# Tuning a minibinder against CutA1, side chain by side chain

The target, the divalent ion tolerance protein CutA1 from Comamonadaceae: MPAGADTPNLCVVTTTVGSAQDARRLAQAAVHARLAACVQVETITSHFRWEGAVQEEAEWRLTCKTAPRAAEALLALLDEQHPYALPEMVVQRLQASPAYGQWVDGEVAP

The starting design, a 92-residue minibinder: MIGELEGLLREAEALKADPDATDEQVQALRDKAEEPMARAARERPELARHHRKFSNALTDFIDDPNKSQNHKRRILDQARVNAQEMIRRLAQ

Modelled complex:
Amino acid sequence: MPAGADTPNLCVVTTTVGSAQDARRLAQAAVHARLAACVQVETITSHFRWEGAVQEEAEWRLTCKTAPRAAEALLALLDEQHPYALPEMVVQRLQASPAYGQWVDGEVAP
Amino acid sequence: MIGELEGLLREAEALKADPDATDEQVQALRDKAEEPMARAARERPELARHHRKFSNALTDFIDDPNKSQNHKRRILDQARVNAQEMIRRLAQ
């Protein structure tokens, strides 16, 4: 395979917060700092165990699109500003279409 | 300074246990915590993140108009956990 065809050109960082206001705050912080090119926010329902019982809560999921070189800094910003003591932080290293990957790389700080 | 943080921890626990906790009570706890937690963070800089997360959680309680009772308890539990972690680290 060509050398560049297998190299990830996109990272997606996913985190979840408990309010629309926190979702907006984190999304704006990430884009303003140019650590994400785009942050998508969606309402989800989470099912999890807490204090011995299964919980069902409305939450907000942030899907942050960034360049691989910025993923570590983005994680640090999200963790620092996250309201949860143990926040969900999931990183996927992916191959986007060349045009999209190039756009993402151009919007992320050097 | 640990004693002051232990008092703040007990207040956070009490608010979590109280189904009628008000925004005013939570704001009072947030205001009461500002100076002692900032002082702890000046002594131990790694504690600054726990102070910020404590304050952010209490702000979330106040600013979230659609809180379910279980969500309110989870928010206050986040403040409790951060206060507890500050105490734990200071005791080392």
């Amino acid at each position: 395979m060509p050398a560049g065809a297998d190299t990830p050109n996109l990272c997606v960082v996913t985190t979840t917060v408990g309010s629309a206001q926190d979702a907006r705050r984190l999304a704006q912080a990430a884009v303003h700092a140019r650590l994400a090119a785009c942050v998508q926010v969606e309402t989800i329902t989470s099912h999890f165990r807490w204090e011995g019982a299964v919980q069902e809560e409305a939450e907000w999921r942030l899907t942050c699109k960034t360049a691989p070189r910025a993923a570590e800094a983005l994680l640090a910003l999200l963790d620092e500003q996250h309201p949860y003591a143990l926040p969900e932080m999931v990183v996927q290293r992916l191959q986007a279409s060349p045009a999209y990957g190039q756009w993402v790389d151009g919007e992320v700080a050097p | 300074m640990i004693g002051e943080l232990e008092g703040l921890l007990r207040e956070a626990e009490a608010l979590k246990a109280d189904p009628d906790a008000t925004d005013e009570q939570v704001q009072a706890l947030r205001d009461k915590a500002e100076e002692p937690m900032a002082r702890a963070a000046r002594e131990r800089p790694e504690l600054a993140r726990h102070h910020r997360k404590f304050s952010n959680a209490l702000t979330d309680f106040i600013d979230d108009p659609n809180k379910s009772q279980n969500h309110k308890r989870r928010i206050l539990d986040q403040a409790r956990v951060n206060a507890q972690e500050m105490i734990r680290r200071l005791a080392q």

The site on CutA1 included strands carrying aromatic Phe48 and Trp50 along with acidic Glu57 and Glu59, and a loop running from His82 to Ala85. Target helices added Gln21, Asp22, Arg25, Asp79, Glu80 and Gln81. The binder faced this surface mainly with helices 3 and 4.

All structures and outcomes here are predictions, with no binding measurements behind them. Each mutant of the binder was compared with the template, the best design up to that point.

## Asp63Ala + Asp77Leu

Asp63 in helix 3 rested against the target's Gln21, while Asp77 in helix 4 lay on target Trp50, near the like-charged Glu51. Replacing them with alanine and leucine ranked lower, and no reliable binding mode emerged. Any relief of charge repulsion was apparently outweighed, though neither mutation could be blamed alone.

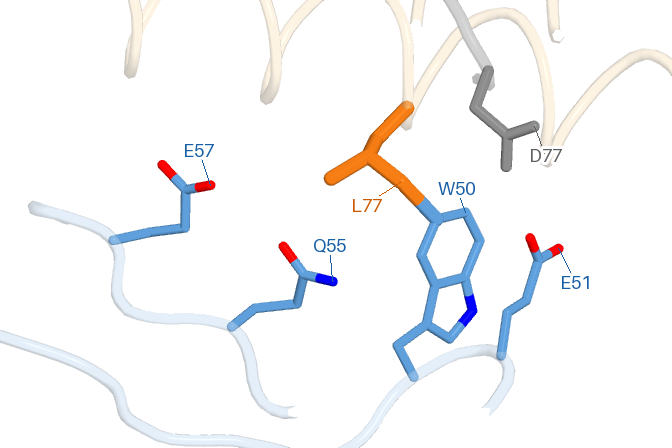
Asp77Leu with target Trp50, Glu51, Gln55 and Glu57, showing the old side chain in gray, the new one in orange and the target in blue. Here and below, any dashes link polar atoms that lie close in one sampled model; the discussion ignores those that don't recur across predictions.

## Asp77Gly

This mutation removed the side chain beside target Trp50 and Glu51 altogether. Computed binding went down, and the binder's placement became uncertain. Glycine offers little packing surface and tends to loosen helices, either of which could have mattered.

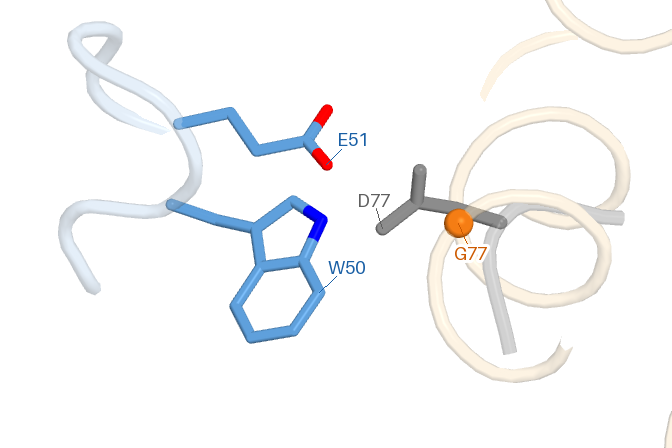
Asp77Gly beside target Trp50 and Glu51.

## Asn70Leu

Asn70 in helix 4 hydrogen-bonded to target Gln55. With leucine there, the mutant ranked about the same and was not kept. Leu70 lay against target Trp50, Gln55 and Glu57, and the binder's His71 gained a hydrogen bond to that glutamate. The new contacts may simply have balanced the lost bond.

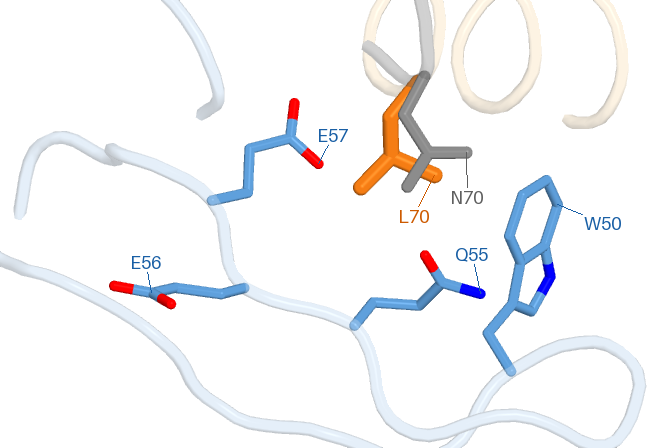
Asn70Leu with target Trp50, Gln55 and Glu57.

## Asn70Leu + Gln78Asn

The same leucine was paired with a shortening of Gln78 in helix 4, which touched target Tyr84 and hydrogen-bonded to the backbone of Ala85. This mutant was predicted to bind more tightly and became the template.

Asn78 bonded to the backbone of target Pro83 and nestled against Pro83, Tyr84 and Ala85. The binder's His71 and Arg74 also reached target Tyr84, and binder Asp60 formed a salt bridge with target Arg25. In exchange, binder Lys53 lost its bond to target Tyr84, and Arg74 left target Glu57. Since Leu70 alone was neutral, the shorter amide probably fitted the loop better, possibly with the leucine's help.

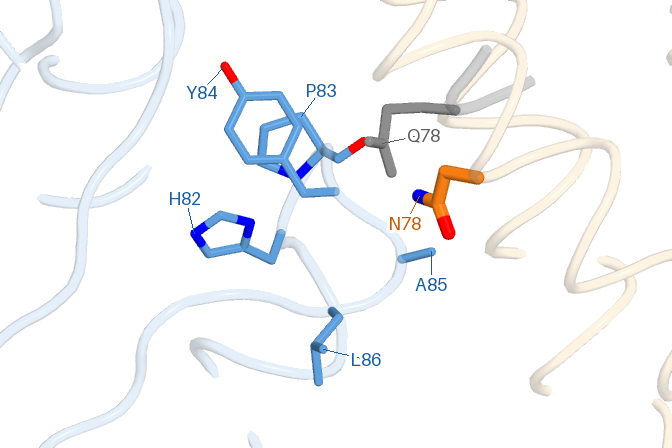
Gln78Asn beside target His82, Pro83, Tyr84 and Ala85.

## Leu70Arg + Arg74Gly

Leu70 covered target Trp50, Gln55 and Glu57. One helical turn away, Arg74 lay across target Phe48, Trp50 and Tyr84 and formed a salt bridge with Glu59. The double mutant ranked far worse, with no dependable model of the complex. Losing Arg74's packing and charge was a plausible cause, but Arg70 may have contributed.

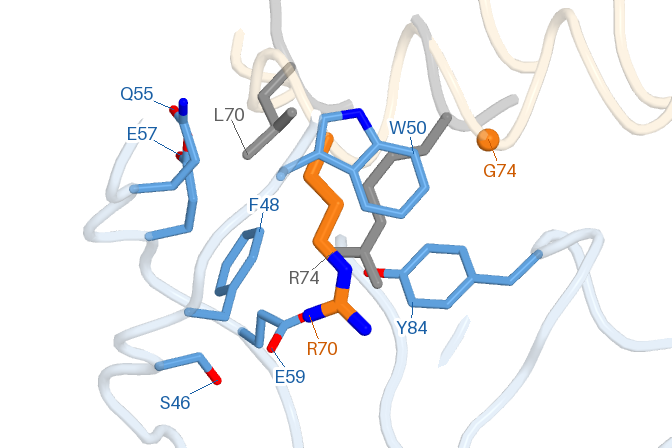
Leu70Arg + Arg74Gly among target Phe48, Trp50, Glu57, Glu59 and Tyr84.

## Ile75Gly

Ile75 in helix 4 only grazed target Pro83. Glycine there was expected to reduce affinity and left the docking in doubt. So slight a contact hardly explained the loss; the isoleucine may have supported the binder's own fold.

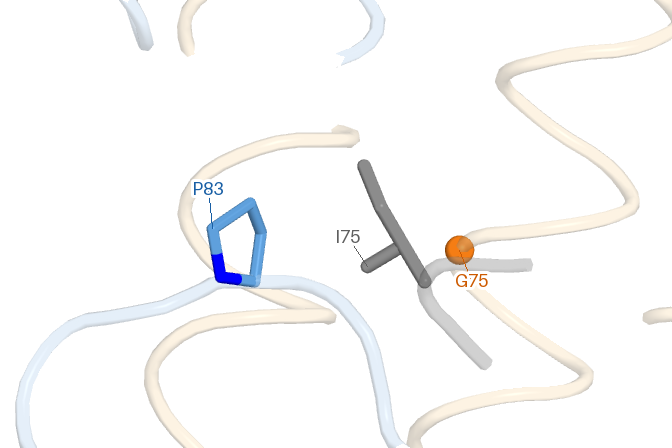
Ile75Gly near target Pro83.

## Lys16Tyr + Lys67Leu

Lys16 in helix 1 formed a salt bridge with target Glu51, while Lys67, in the loop before helix 4, had no lasting partner on CutA1. Computed binding went up, and both mutations entered the template.

Tyr16 hydrogen-bonded to target Glu51 and leaned against it, and Leu67 brushed target Gly18, Ser19 and Asp22. Binder His71 gained contact with target Glu59, while binder Asp77 eased away from target Trp50 and Glu51. The tyrosine's mix of packing and hydrogen bonding may have helped, but neither mutation was tested alone.

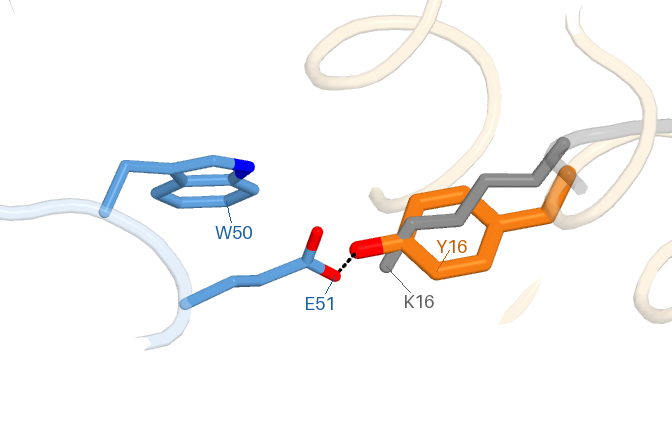
Lys16Tyr with target Trp50 and Glu51.

## Tyr16Met + Lys53His

Tyr16 held target Glu51, and Lys53 in helix 3 bonded to the backbone of target Asp79 while lying along Glu80. The mutant was predicted to bind more weakly. Met16 settled on target Trp50, and His53 bonded to the backbone of target Glu80 instead. The cost could have come from losing the tyrosine's hydroxyl, the lysine's charge, or both.

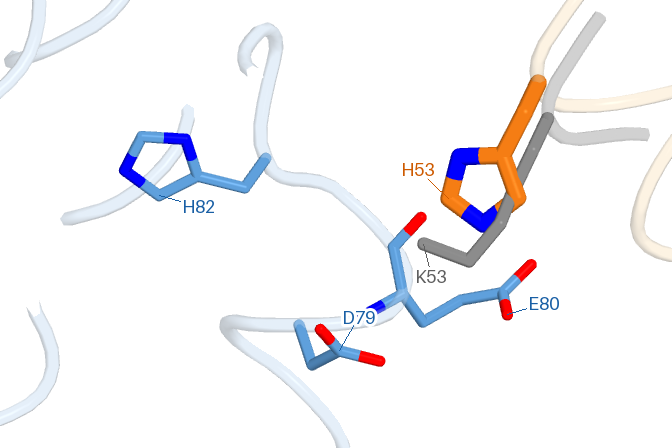
Lys53His with target Asp79, Glu80 and His82.

## Lys53Leu

Here only the lysine facing target Asp79 and Glu80 changed. Computed binding fell sharply, and the binder could not be placed with confidence. Leucine's side chain has neither a charge nor a hydrogen-bond donor, and this acidic patch seemed to favor both.

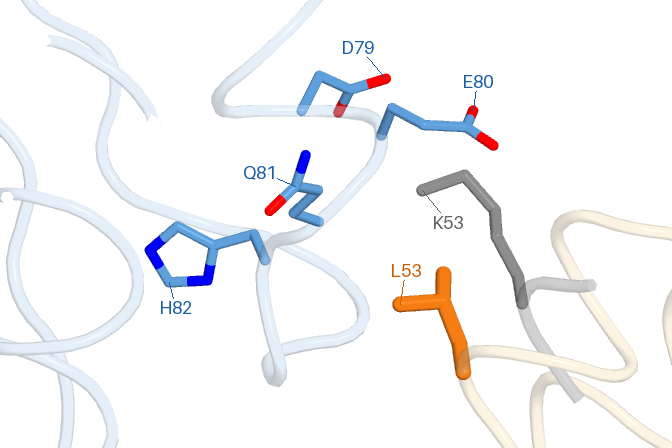
Lys53Leu near target Asp79, Glu80, Gln81 and His82.

## His71Glu + Asp77Phe

In helix 4, His71 touched target Gly18 and Glu59 and hydrogen-bonded to Tyr84, while Asp77 skimmed target Trp50 and Ala85. The pair ranked far lower and gave no convincing complex. A glutamate beside target Glu59 would probably be repelled, although the bulky phenylalanine could also have interfered.

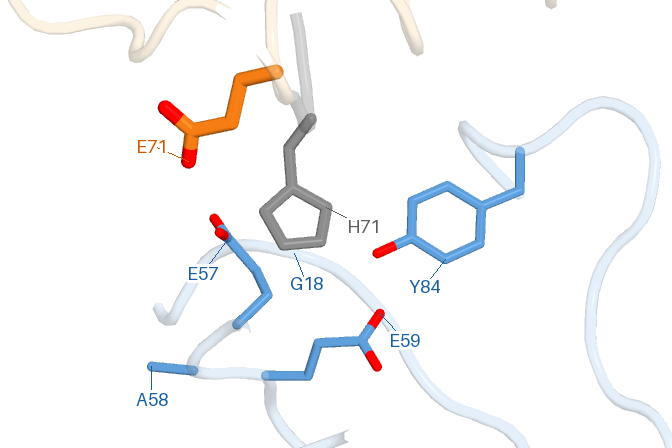
His71Glu among target Gly18, Glu57, Glu59 and Tyr84.

## Leu70Arg + Gln84Glu

Leu70 by now contacted target Phe48, Trp50, Gln55 and Glu57; the binder's Gln84, farther along helix 4, made no consistent contact. These mutations were expected to reduce affinity.

Arg70 kept the two target aromatics and formed a salt bridge with Glu59, but binder Arg74 lost its hold on target Trp50. Glu84 stayed out of the interface. The two arginines may have competed for one patch, a reminder that a new salt bridge need not be a net gain.

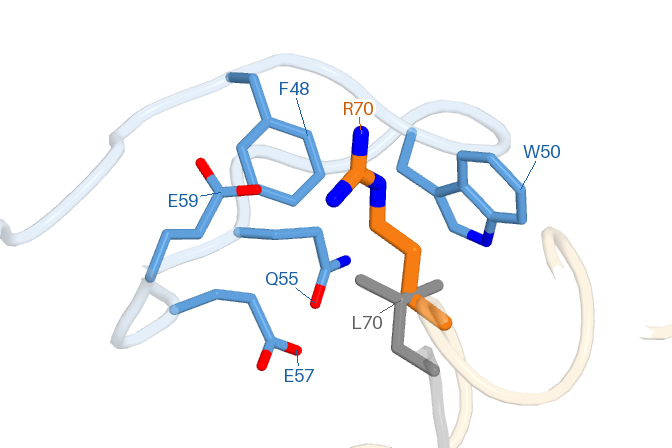
Leu70Arg with target Phe48, Trp50, Gln55, Glu57 and Glu59.

## Asp63Glu

Asp63 made only glancing contact with target Gln21. Lengthening it left computed binding essentially unchanged, and the template stayed. Glu63 touched the glutamine just as lightly, although binder Asp77 regained target Trp50. Either acid seemed acceptable at this edge.

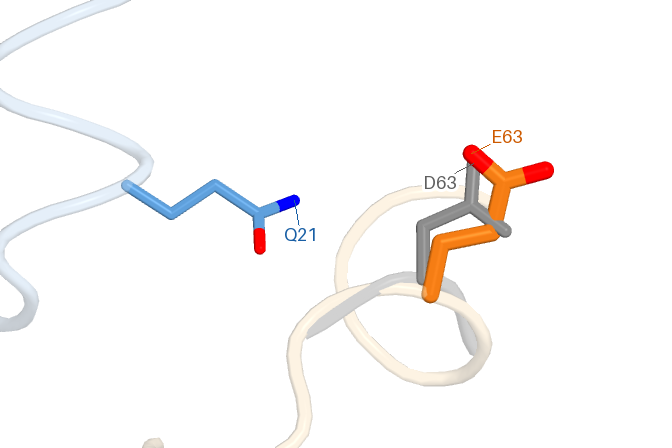
Asp63Glu beside target Gln21.

## Lys53Leu + Asp60His

Lys53 engaged target Asp79 and Glu80. Also in helix 3, Asp60 paired with target Arg25 but sat close to the negative Asp22. The mutant ranked worse.

Leu53 still touched target Glu80 but lost the backbone bond, and His60 rested on target Pro83. The drop was smaller than with Lys53Leu alone, suggesting that histidine at 60 partly compensated.

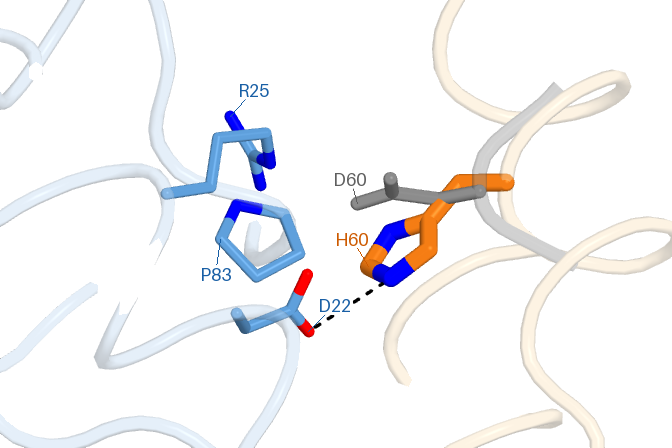
Asp60His with target Asp22, Arg25 and Pro83.

## Leu70Lys + Ile75Phe

Leu70 sat on the target strands around Phe48 and Trp50, and Ile75 now rested on target Pro83. This mutant was predicted to bind far more weakly, with no well-defined arrangement. A charge on the aromatic patch or an oversized ring against the loop could each have been responsible.

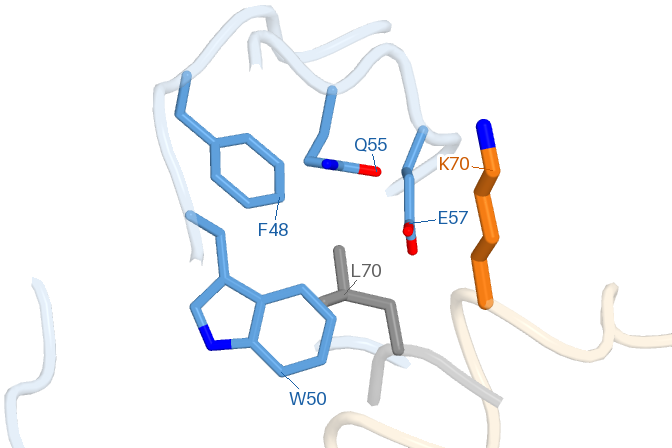
Leu70Lys with target Phe48, Trp50, Gln55 and Glu57.

## Asn78Arg

Asn78 hydrogen-bonded to the backbone of target His82 and Pro83 and fitted against Pro83, Tyr84 and Ala85. Arginine ranked far worse, leaving the binding mode unresolved. A spot that accepted glutamine and favored asparagine probably had no room for a long, charged side chain.

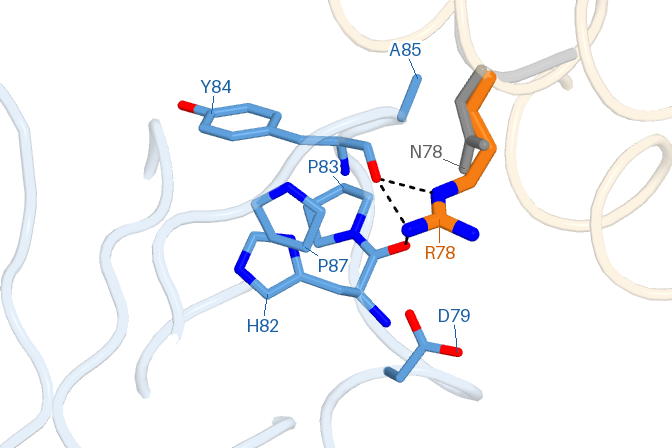
Asn78Arg beside target His82, Pro83, Tyr84 and Ala85.

## Leu67Tyr + Leu70Arg

Leu67 lightly touched target Gly18, Ser19 and Asp22, while Leu70 covered the target's aromatic patch. The mutations were expected to reduce affinity greatly, and no trustworthy complex emerged. A positive residue at 70 had again accompanied a loss, though the tyrosine's share was unknown.

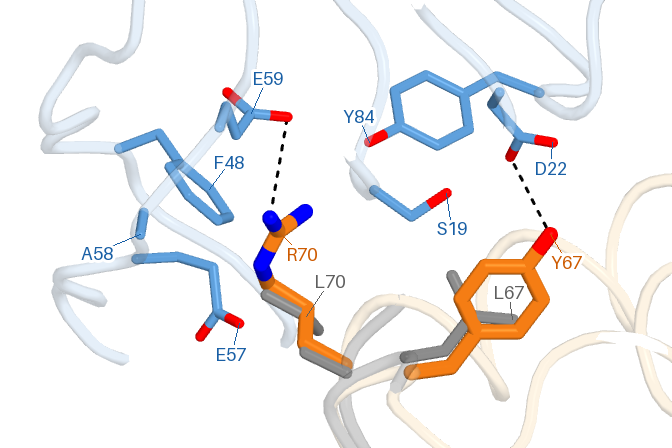
Leu67Tyr + Leu70Arg with target Ser19, Asp22, Phe48, Glu57 and Glu59.

## Asp60Tyr

Asp60 was attracted to target Arg25 while sharing the charge of nearby Asp22. With tyrosine in its place, the mutant was predicted to bind far more tightly and became the template.

Tyr60 hydrogen-bonded to target Arg25 and the backbone of Gln81, and packed against both residues and Pro83. Binder Asp77 regained target Trp50, while binder Arg49 lost a salt bridge to target Glu80. The tyrosine likely removed a repulsion, kept a polar link and added a broad contact surface all at once.

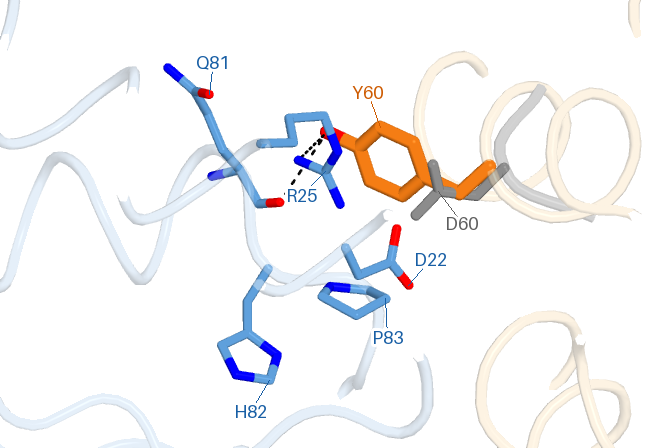
Asp60Tyr among target Asp22, Arg25, Gln81 and Pro83.

## Thr59Ser

Thr59 in helix 3 had no persistent contact with CutA1. The serine mutant ranked level with the template and was not carried forward. Ser59 also stayed clear of the target, and a new contact between binder Arg73 and target Trp50 brought no evident benefit.

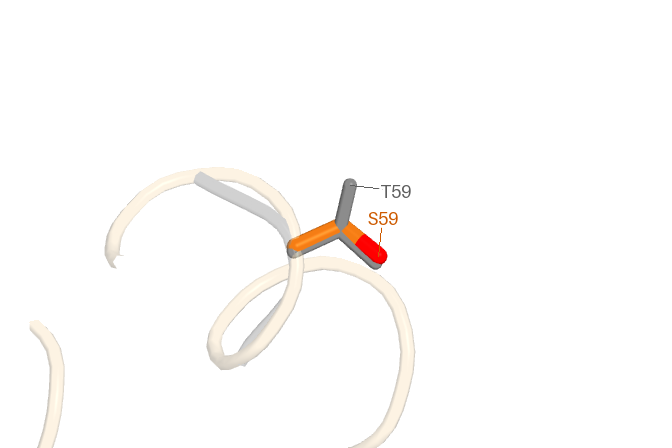
Thr59Ser, with no target residue close enough to be drawn.

## Lys16Tyr + Asp60Tyr + Lys67Leu + Asn70Leu + Gln78Asn

The best design overall carried these five mutations: MIGELEGLLREAEALYADPDATDEQVQALRDKAEEPMARAARERPELARHHRKFSNALTYFIDDPNLSQLHKRRILDNARVNAQEMIRRLAQ

It ranked far higher than the starting design, and its interface was predicted with confidence.

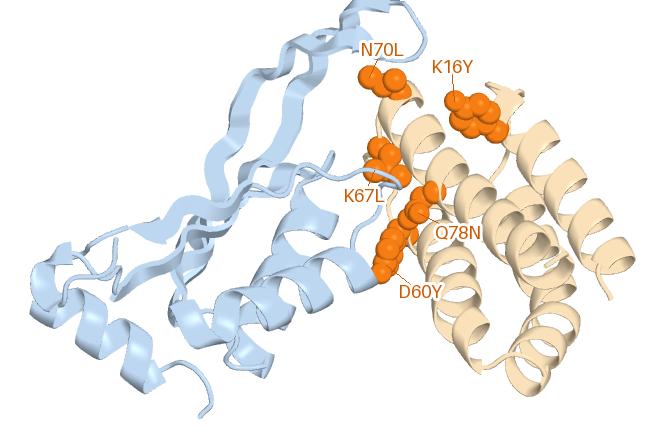
The final complex, with the target in pale blue, the binder in pale orange and the side chains that differ from the start as orange spheres.

## What CutA1 wants from a binder

The predictions favored side chains that combined packing with hydrogen bonds to the target's backbone. The clearest were tyrosine at binder position 60, spanning target Arg25, Gln81 and Pro83, and a short amide at 78 against the His82 to Ala85 loop. They also favored lysine at 53, facing target Asp79 and Glu80.

On helix 4, Leu70, His71 and Arg74 covered the target's aromatic residues and neighboring glutamates, though asparagine served equally well at 70 in the starting design. Tyrosine at 16, bonded to target Glu51, and leucine at 67 were favored as a pair. Conservative swaps at 59 and 63 made little difference.

The changes to avoid were leucine at 53, arginine at 78 and glycine at 75 or 77. A positive charge at 70, an acid at 71, the loss of Arg74 and large hydrophobic residues at 77 also looked unfavorable, but each was seen only alongside a second mutation.